Engineer: What is the target?

Analyst: It is a carrier domain-containing protein from Chloroflexota, possibly just one domain of it. The site is a largely helical face with neighbouring loops, mixing hydrophobic and polar side chains.

Engineer: The target sequence is MDYRESLRNYIQNDLLANQAGVNIGYDDDLLLSGLLNSLSVMRLVSHIQEYYRIEVPVEDVIIENFATVQALADYLKQRGI

The starting antibody Fv is VH: QVQLVQSGAEVKKPGSSVKVSCKASGYNFTNHFMHWVRQAPGQGLEWMGWIDPENGLEQYNEKFKGRVTITADKSTSTAYMELSSLRSEDTAVYYCARLDEEGNYWGQGTTVTVSS VL: DIQMTQSPSSLSASVGDRVTITCKASQNIGLYLAWYQQKPGKAPKSLISSASNLQSGVPSRFSGSGSGTDFTLTISSLQPEDFATYFCQQQLLIPGTFGQGTKVEIK

Predicted starting complex, target first:
Amino acid sequence: MDYRESLRNYIQNDLLANQAGVNIGYDDDLLLSGLLNSLSVMRLVSHIQEYYRIEVPVEDVIIENFATVQALADYLKQRGI
Amino acid sequence: QVQLVQSGAEVKKPGSSVKVSCKASGYNFTNHFMHWVRQAPGQGLEWMGWIDPENGLEQYNEKFKGRVTITADKSTSTAYMELSSLRSEDTAVYYCARLDEEGNYWGQGTTVTVSS
Amino acid sequence: DIQMTQSPSSLSASVGDRVTITCKASQNIGLYLAWYQQKPGKAPKSLISSASNLQSGVPSRFSGSGSGTDFTLTISSLQPEDFATYFCQQQLLIPGTFGQGTKVEIK
């Protein structure tokens, strides 16, 4: 399954719903760009845990895993889902 | 006006449990995560975990995993933190906090003293 | 894990002094840094969000600056009520990474 599209849809349509015309690519920076603030990152963690039914340990919430849709998708693949 | 009001101080024996409450007002309780942070005497701030009150999902600092349980009651706008198997090292002030880009708010703190 | 290092760990100053506290992040955190003031026996109080945004009700003698990895809290003219411990916190990723604190004491 292509996690990238599921993740992009959640981020774009739920987390960024207030921002008309936003269209994020899989390699767009989510964190340092300011697209996601700290509240949005925490909601993304909550969504991942609920939707994909996995535990996301605090030590996995790092820039390398969360900086882009592609990085998040790679993280989910590493978790075997 | 955002307010976080915590339950009163507790004196506990080693091996027991403590449950601290945090009643939120002045905002929509389910729209923000609630954090728990503790501070041992003379020490810095140590993050324990958070909860999403909307769905009850939580994340914990690995140091406390297995001993801490964070819960939320939407009907009373109240978050809870329970720490079990208490040791003397758990003597600290325990804070609830709403920490995000819309504002940073702290409860007044609850002193938990663990002594024989 | 993003580590936050404050300097100095403590300082002594007089009323009217200019006080500067620094905070260094182990990774680029952009502008996602908060500053807190804590007085003995009290909860932390928010001073600054997003590196430089002064919180409502905080006196204008407090200011924050910096981006990336190096951040500064400045008190332009120290007042008696400013003797406290100051903490920084990164807010780029999951909250909980606090600096160790800087205690500002009366000389």

How do they meet?

Analyst: All structures and effects on binding here come from computation, not experiment. Numbering is sequential along each chain; H: marks the heavy chain, L: the light chain, and target residues have no prefix. The heavy chain covers the helical stretch from S38 to E50 and reaches E55 and V58. The light chain meets L31, L32, N37 and V61 to I63. Each round is compared with the working design, the best so far.

Engineer: Round one is H:T30K/H:F33L/L:P95R. What happens?

Analyst: Predicted affinity is about level, so the working design stays. In CDR-H1, the smaller H:L33 keeps L39 and M42 but gives up R43 and S46, while H:K30 takes over a backbone hydrogen bond to R43 from H:N31. L:R95 reaches V58 as H:W47 leaves it. These exchanges may cancel.

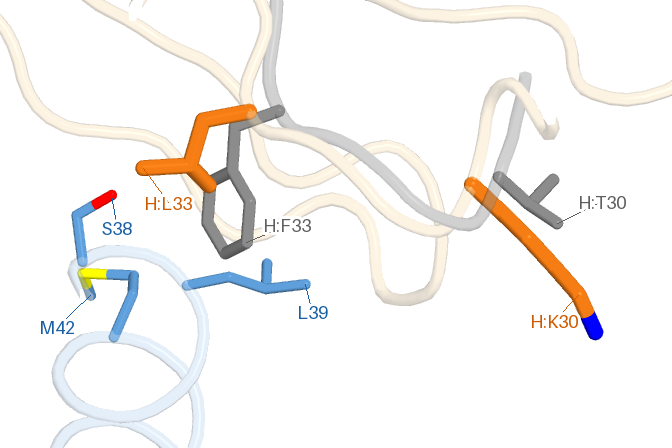
H:F33L and H:T30K near S38, L39 and M42, with the old binder laid onto the new pose, old side chains gray, new ones orange and target residues blue. The close-ups each come from a single predicted structure, whose polar contacts are dashed; a bond that most other predictions lack is treated as absent in the text.

Engineer: And L:L93V?

Analyst: Predicted affinity falls sharply, and the replacement is dropped. This CDR-L3 leucine lies against L31, V61, I62 and I63; with valine, the complex cannot be placed reliably. A shorter side chain, branched next to the backbone, probably fits that hydrophobic patch poorly.

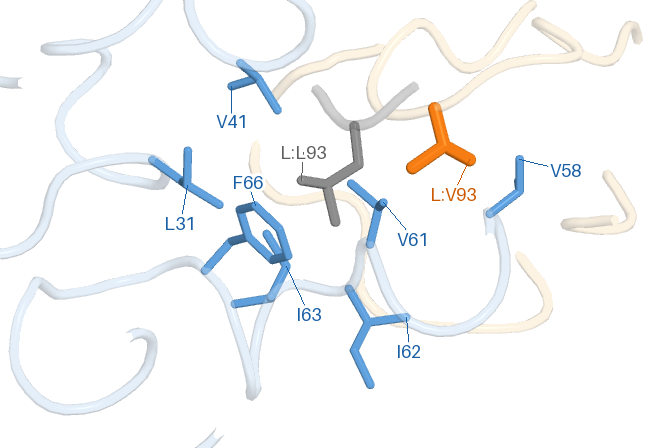
L:L93V beside L31, V61, I62 and I63.

Engineer: What about L:Y32T?

Analyst: Predicted affinity hardly moves, and tyrosine stays. Its ring in CDR-L1 rests against N37, whereas threonine makes no lasting contact. That contact seems to contribute little in this design.

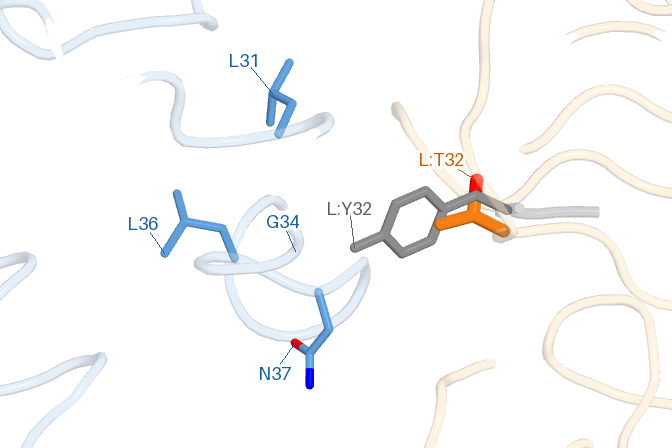
L:Y32T near L31, L36 and N37.

Engineer: Next is H:F33Y.

Analyst: Predicted affinity falls, so phenylalanine remains. Of its partners L39, M42, R43 and S46, tyrosine keeps only M42. H:W50 also loses V45, and H:D52 its hydrogen bond to S46. The added hydroxyl may be hard to accommodate against the helix.

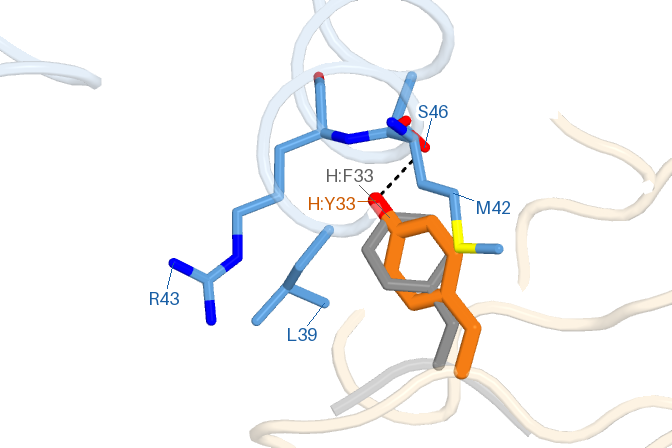
H:F33Y with L39, M42, R43 and S46.

Engineer: How does H:N31D/L:G96Y fare?

Analyst: Predicted affinity rises, and the pair enters the working design. H:D31 keeps the backbone hydrogen bond to R43, and its negative charge may suit that arginine. L:Y96 puts a ring in CDR-L3 where glycine made no contact, though it only grazes S38 and M42. Elsewhere, L:Y32 gains a hydrogen bond to the L31 backbone, while H:F33 loses L39. Neither replacement can be credited alone.

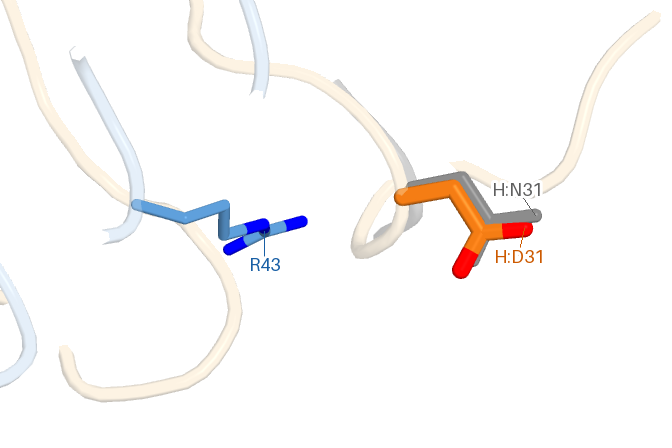
H:N31D beside R43.

Engineer: What does L:L92N do?

Analyst: It brings a large fall in predicted affinity and is discarded. This CDR-L3 leucine sits against L32 and I63, and the asparagine variant has no dependable pose. A polar amide is presumably a poor partner for those hydrocarbon side chains.

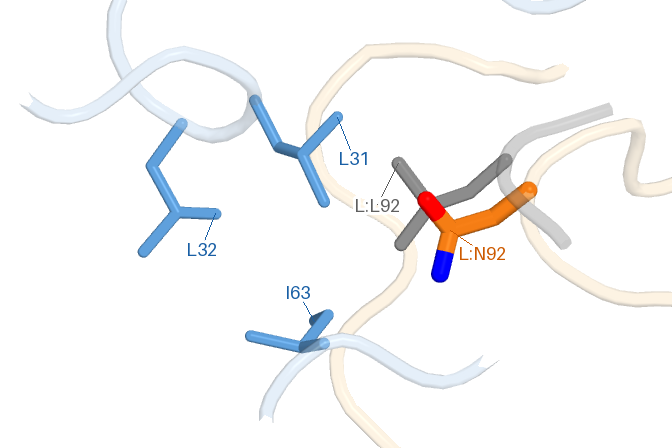
L:L92N near L31, L32 and I63.

Engineer: And L:Y32F?

Analyst: Predicted affinity rises, and phenylalanine is carried forward. In the working design, tyrosine hydrogen-bonds to the backbone of L31 and L36 and touches L31, N37 and S38. Phenylalanine retains just the contacts with N37 and S38. Perhaps the ring is useful here, while the hydroxyl's bonds fail to repay the cost of taking it out of water.

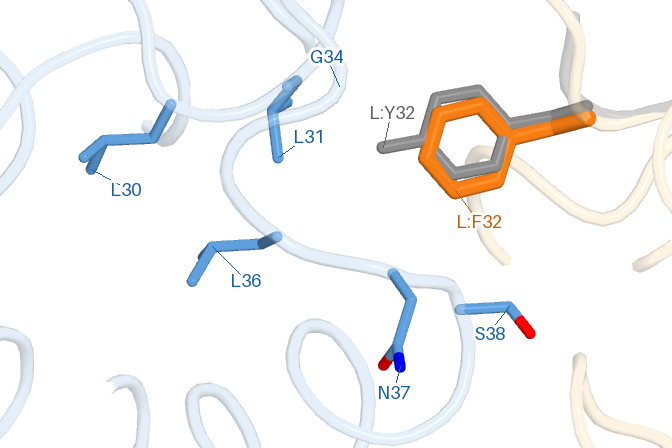
L:Y32F with L31, L36, N37 and S38.

Engineer: Now L:G30L/L:L31I.

Analyst: Predicted affinity falls steeply, and both are left out. In CDR-L1, L:G30 only brushes L32, and L:L31 has no persistent target contact. The variant yields no trustworthy pose. Glycine allows backbone shapes that leucine disfavors, which may matter, but this round cannot separate the replacements.

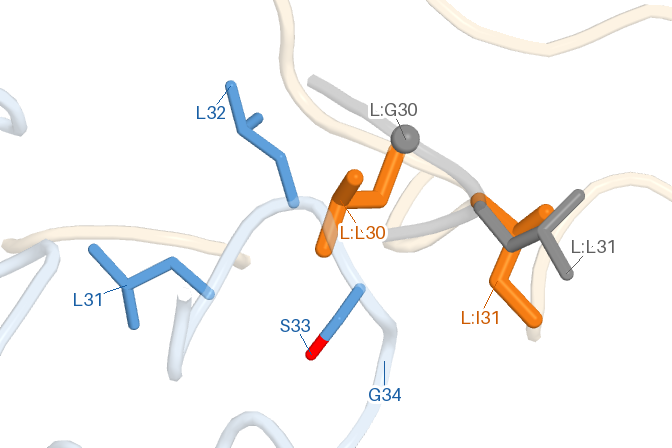
L:G30L/L:L31I near the target's L31, L32, S33 and G34.

Engineer: What comes of H:H32Y/L:G30L/L:I94L?

Analyst: A large fall in predicted affinity, so none is kept. H:Y32 settles against L39, L:L30 reaches L31 and L32, and L:L94 trades V61 for M42 while keeping V58. However, L:N28 and L:L92 both lose L32. The new leucine in CDR-L1 may displace better-placed neighbours.

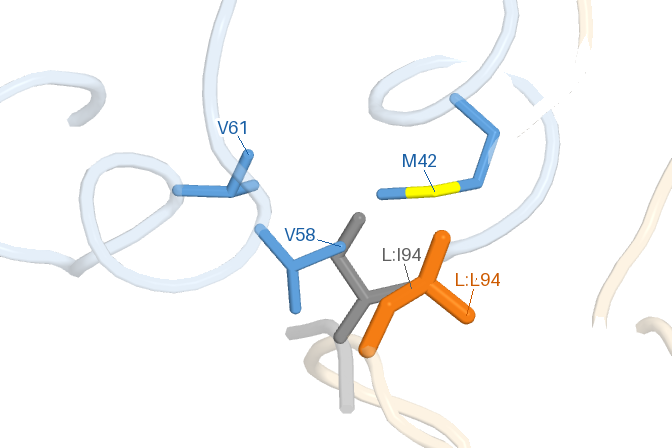
L:I94L with M42, V58 and V61.

Engineer: How about L:F32Y/L:L93I?

Analyst: Predicted affinity falls a long way; the working design stands. Tyrosine regains its bonds to the backbone of L31 and L36, while L:I93 holds V61 but loses I62. H:F33 and H:D52 also let go of S46. Tyrosine has already ranked below phenylalanine, and isoleucine branches near the backbone as valine does, so both may contribute.

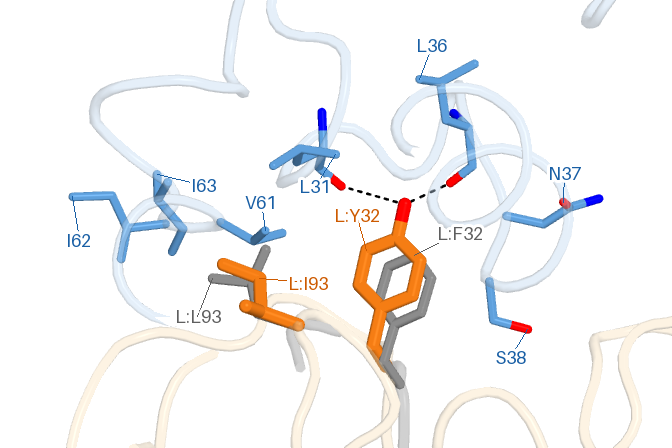
L:F32Y/L:L93I with L31, L36, N37, S38, V61 and I62.

Engineer: And H:N55L?

Analyst: Predicted affinity is essentially unchanged, so asparagine stays. It hydrogen-bonds from CDR-H2 to S46 and E50, and leucine simply leans on the same residues. H:Q59 gains a hydrogen bond to Q49 and contact with V58, which may compensate. The asparagine's bonds appear replaceable.

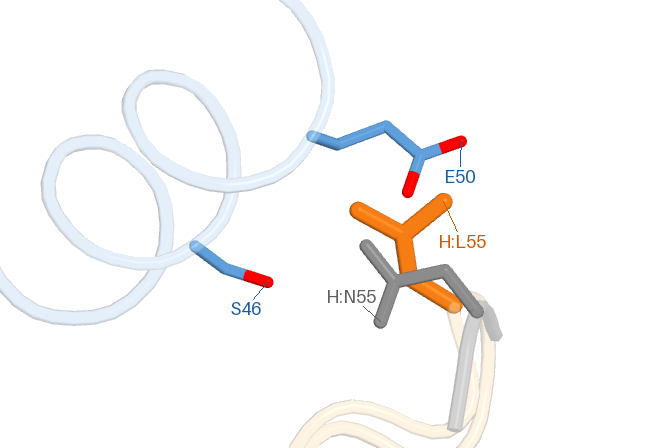
H:N55L beside S46 and E50.

Engineer: What follows from H:W50Q/L:G30Y?

Analyst: Predicted affinity falls heavily, and neither is adopted. No reliable pose emerges. Glutamine removes the broad CDR-H2 ring that covers V45, and tyrosine adds bulk where glycine skims L32. Either could be responsible.

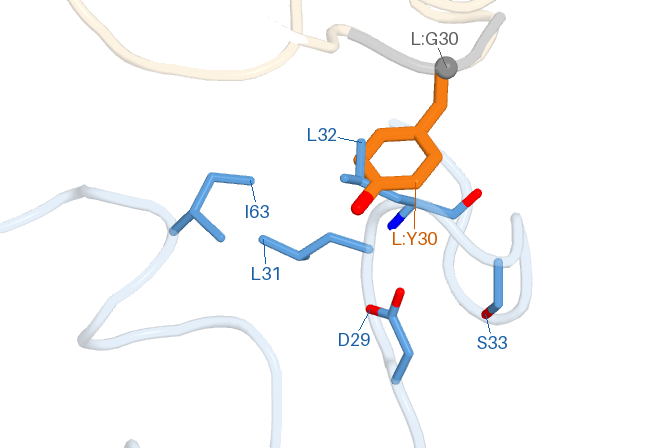
L:G30Y near L31, L32 and I63, with the variant laid onto the earlier design's pose.

Engineer: Next, H:E58T/H:E102T/L:I94L.

Analyst: Predicted affinity rises, and all three join the working design. H:T58 only grazes Q49, as the glutamate did, and H:T102 loses a faint touch on L39. L:L94 sits more loosely against V58 and V61 than isoleucine, while H:W47 and H:Q59 gain contact with V58. Removing negative charges may help near a site bearing E50, E55 and E59, but the contacts single out no cause.

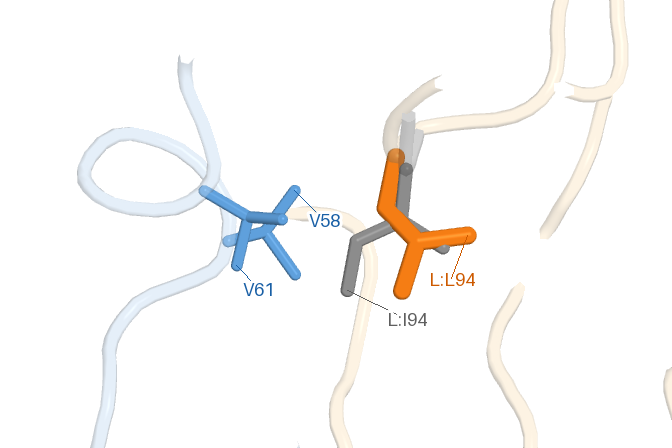
L:I94L with V58 and V61.

Engineer: What about L:L31I alone?

Analyst: Predicted affinity holds steady, and leucine remains. Neither side chain engages the target, although H:F33 regains L39. This points toward L:G30L as the problem in round eight, allowing that the working design has since changed.

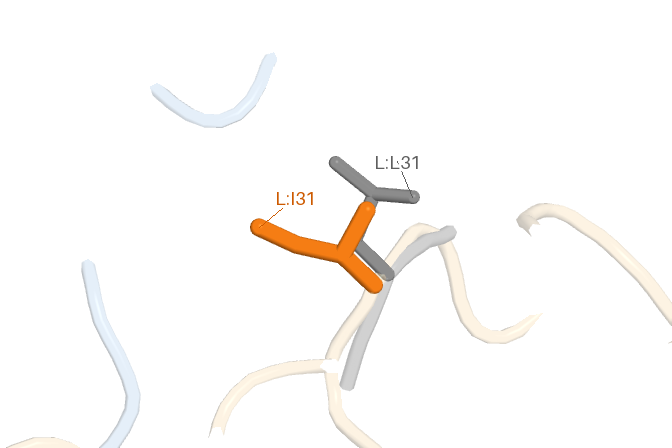
L:L31I, with no target residue close enough to be drawn.

Engineer: And H:H32Y/H:N55L/L:G30L?

Analyst: Predicted affinity falls, so the set is dropped. H:Y32 meets L39, and H:L55 touches E50 without the asparagine's hydrogen bonds. L:L30 contacts L32, which L:L92 again loses. Since H:N55L was neutral alone, that recurring exchange is a plausible cause.

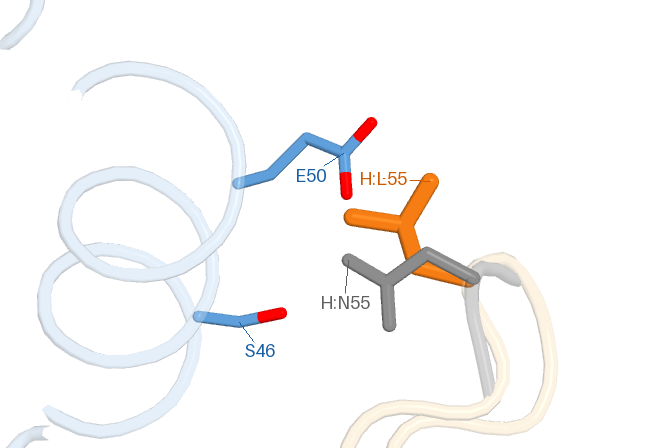
H:N55L near S46 and E50.

Engineer: How does H:N28T/L:G30L turn out?

Analyst: Predicted affinity falls markedly, and the working design stays. Heavy-chain position 28 makes no regular target contact with either side chain. Once more, L:L30 takes up L32 at the expense of L:L92. That strengthens the case against L:G30L, although it is never tested alone.

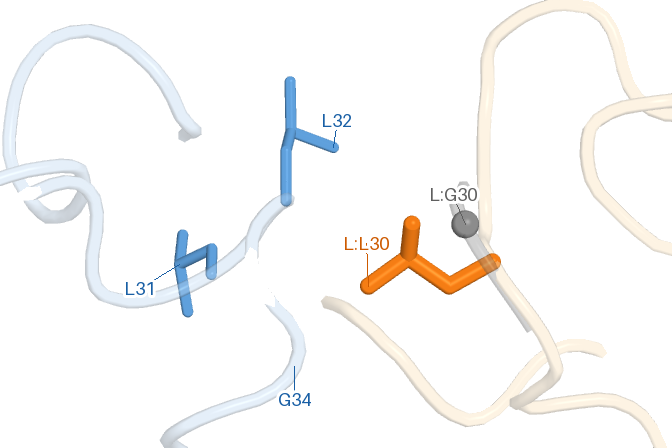
L:G30L beside L31, L32 and G34.

Engineer: What happens with H:H32Y/H:F33G?

Analyst: Predicted affinity stays about the same, and neither is kept. Glycine gives up the ring's contacts with M42, R43 and S46, and both replaced positions only skim L39. The pose shifts: H:W50 and H:D52 move onto L39, and H:T30 takes over the backbone bond to R43. This rearrangement may make up for the missing ring.

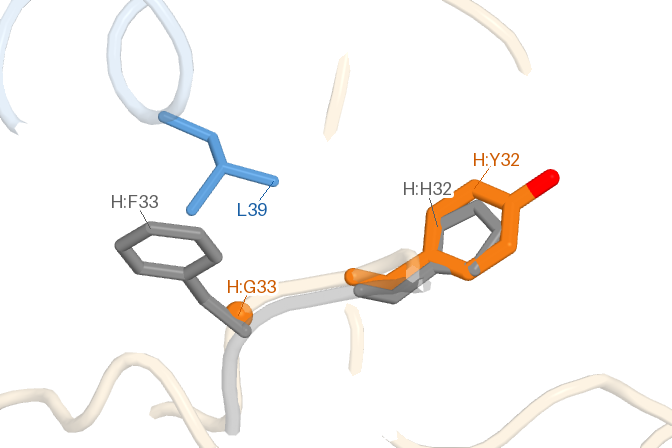
H:F33G and H:H32Y near L39, with the old binder laid onto the new pose.

Engineer: And H:Q59L/H:E101L/L:F32W?

Analyst: Predicted affinity falls far, with no credible pose, and the set is discarded. H:Q59 had hydrogen-bonded to the V56 backbone, which a leucine side chain cannot do. H:E101 in CDR-H3 and L:F32 both met N37 and S38, where an oily leucine and a larger ring may fit badly. Their separate effects are unknown.

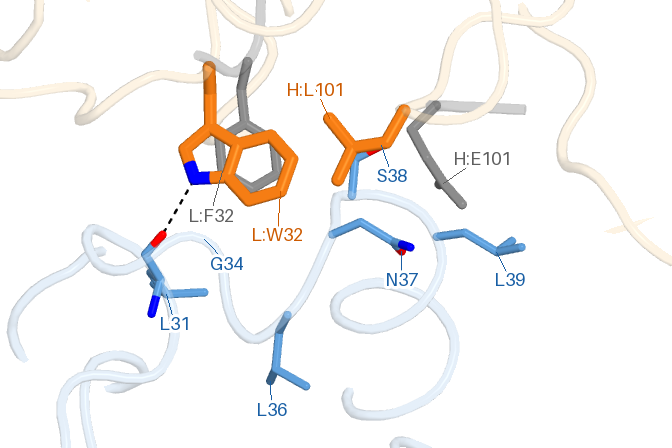
L:F32W and H:E101L near L36, N37, S38 and L39.

Engineer: Which design comes out best overall?

Analyst: The one from round thirteen, carrying H:N31D/H:E58T/H:E102T/L:Y32F/L:I94L/L:G96Y. Its predicted affinity is far above that of the start, and its interface is modelled with confidence.

Its sequence is VH: QVQLVQSGAEVKKPGSSVKVSCKASGYNFTDHFMHWVRQAPGQGLEWMGWIDPENGLTQYNEKFKGRVTITADKSTSTAYMELSSLRSEDTAVYYCARLDETGNYWGQGTTVTVSS VL: DIQMTQSPSSLSASVGDRVTITCKASQNIGLFLAWYQQKPGKAPKSLISSASNLQSGVPSRFSGSGSGTDFTLTISSLQPEDFATYFCQQQLLLPYTFGQGTKVEIK

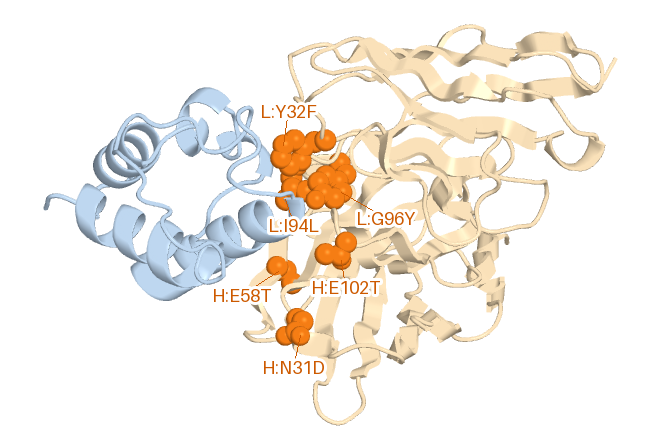
The whole final complex, with the target pale blue, the binder pale orange and side chains that differ from the start as orange spheres.

Engineer: So what does this target want from a binder?

Analyst: The predictions most clearly favor leucines at L:92 and L:93, against L32 and the V61 to I63 patch. They also favor phenylalanine at L:32, beside N37 and S38, and apparently glycine at L:30, leaving room for L:L92.

Along the helix, the best model places H:F33 and H:W50 over M42, with H:W50 also covering V45. Polar contacts surround them: H:D31 with R43, H:D52 with S46, H:Q59 with the V56 backbone, H:E101 with S38, and a salt bridge from H:K65 to E55. These are not tested individually for necessity. H:N55 tolerates leucine, and smaller residues at H:33 break even in combinations. Fewer acidic side chains at the rim may help, though that evidence comes from a grouped change.

The predictions argue against a polar residue at L:92, branching near the backbone at L:93, a ring hydroxyl at H:33 or L:32, and probably bulk at L:30. Above all, they favor preserving the existing hydrophobic fit, since added contacts or hydrogen bonds do not reliably raise predicted affinity.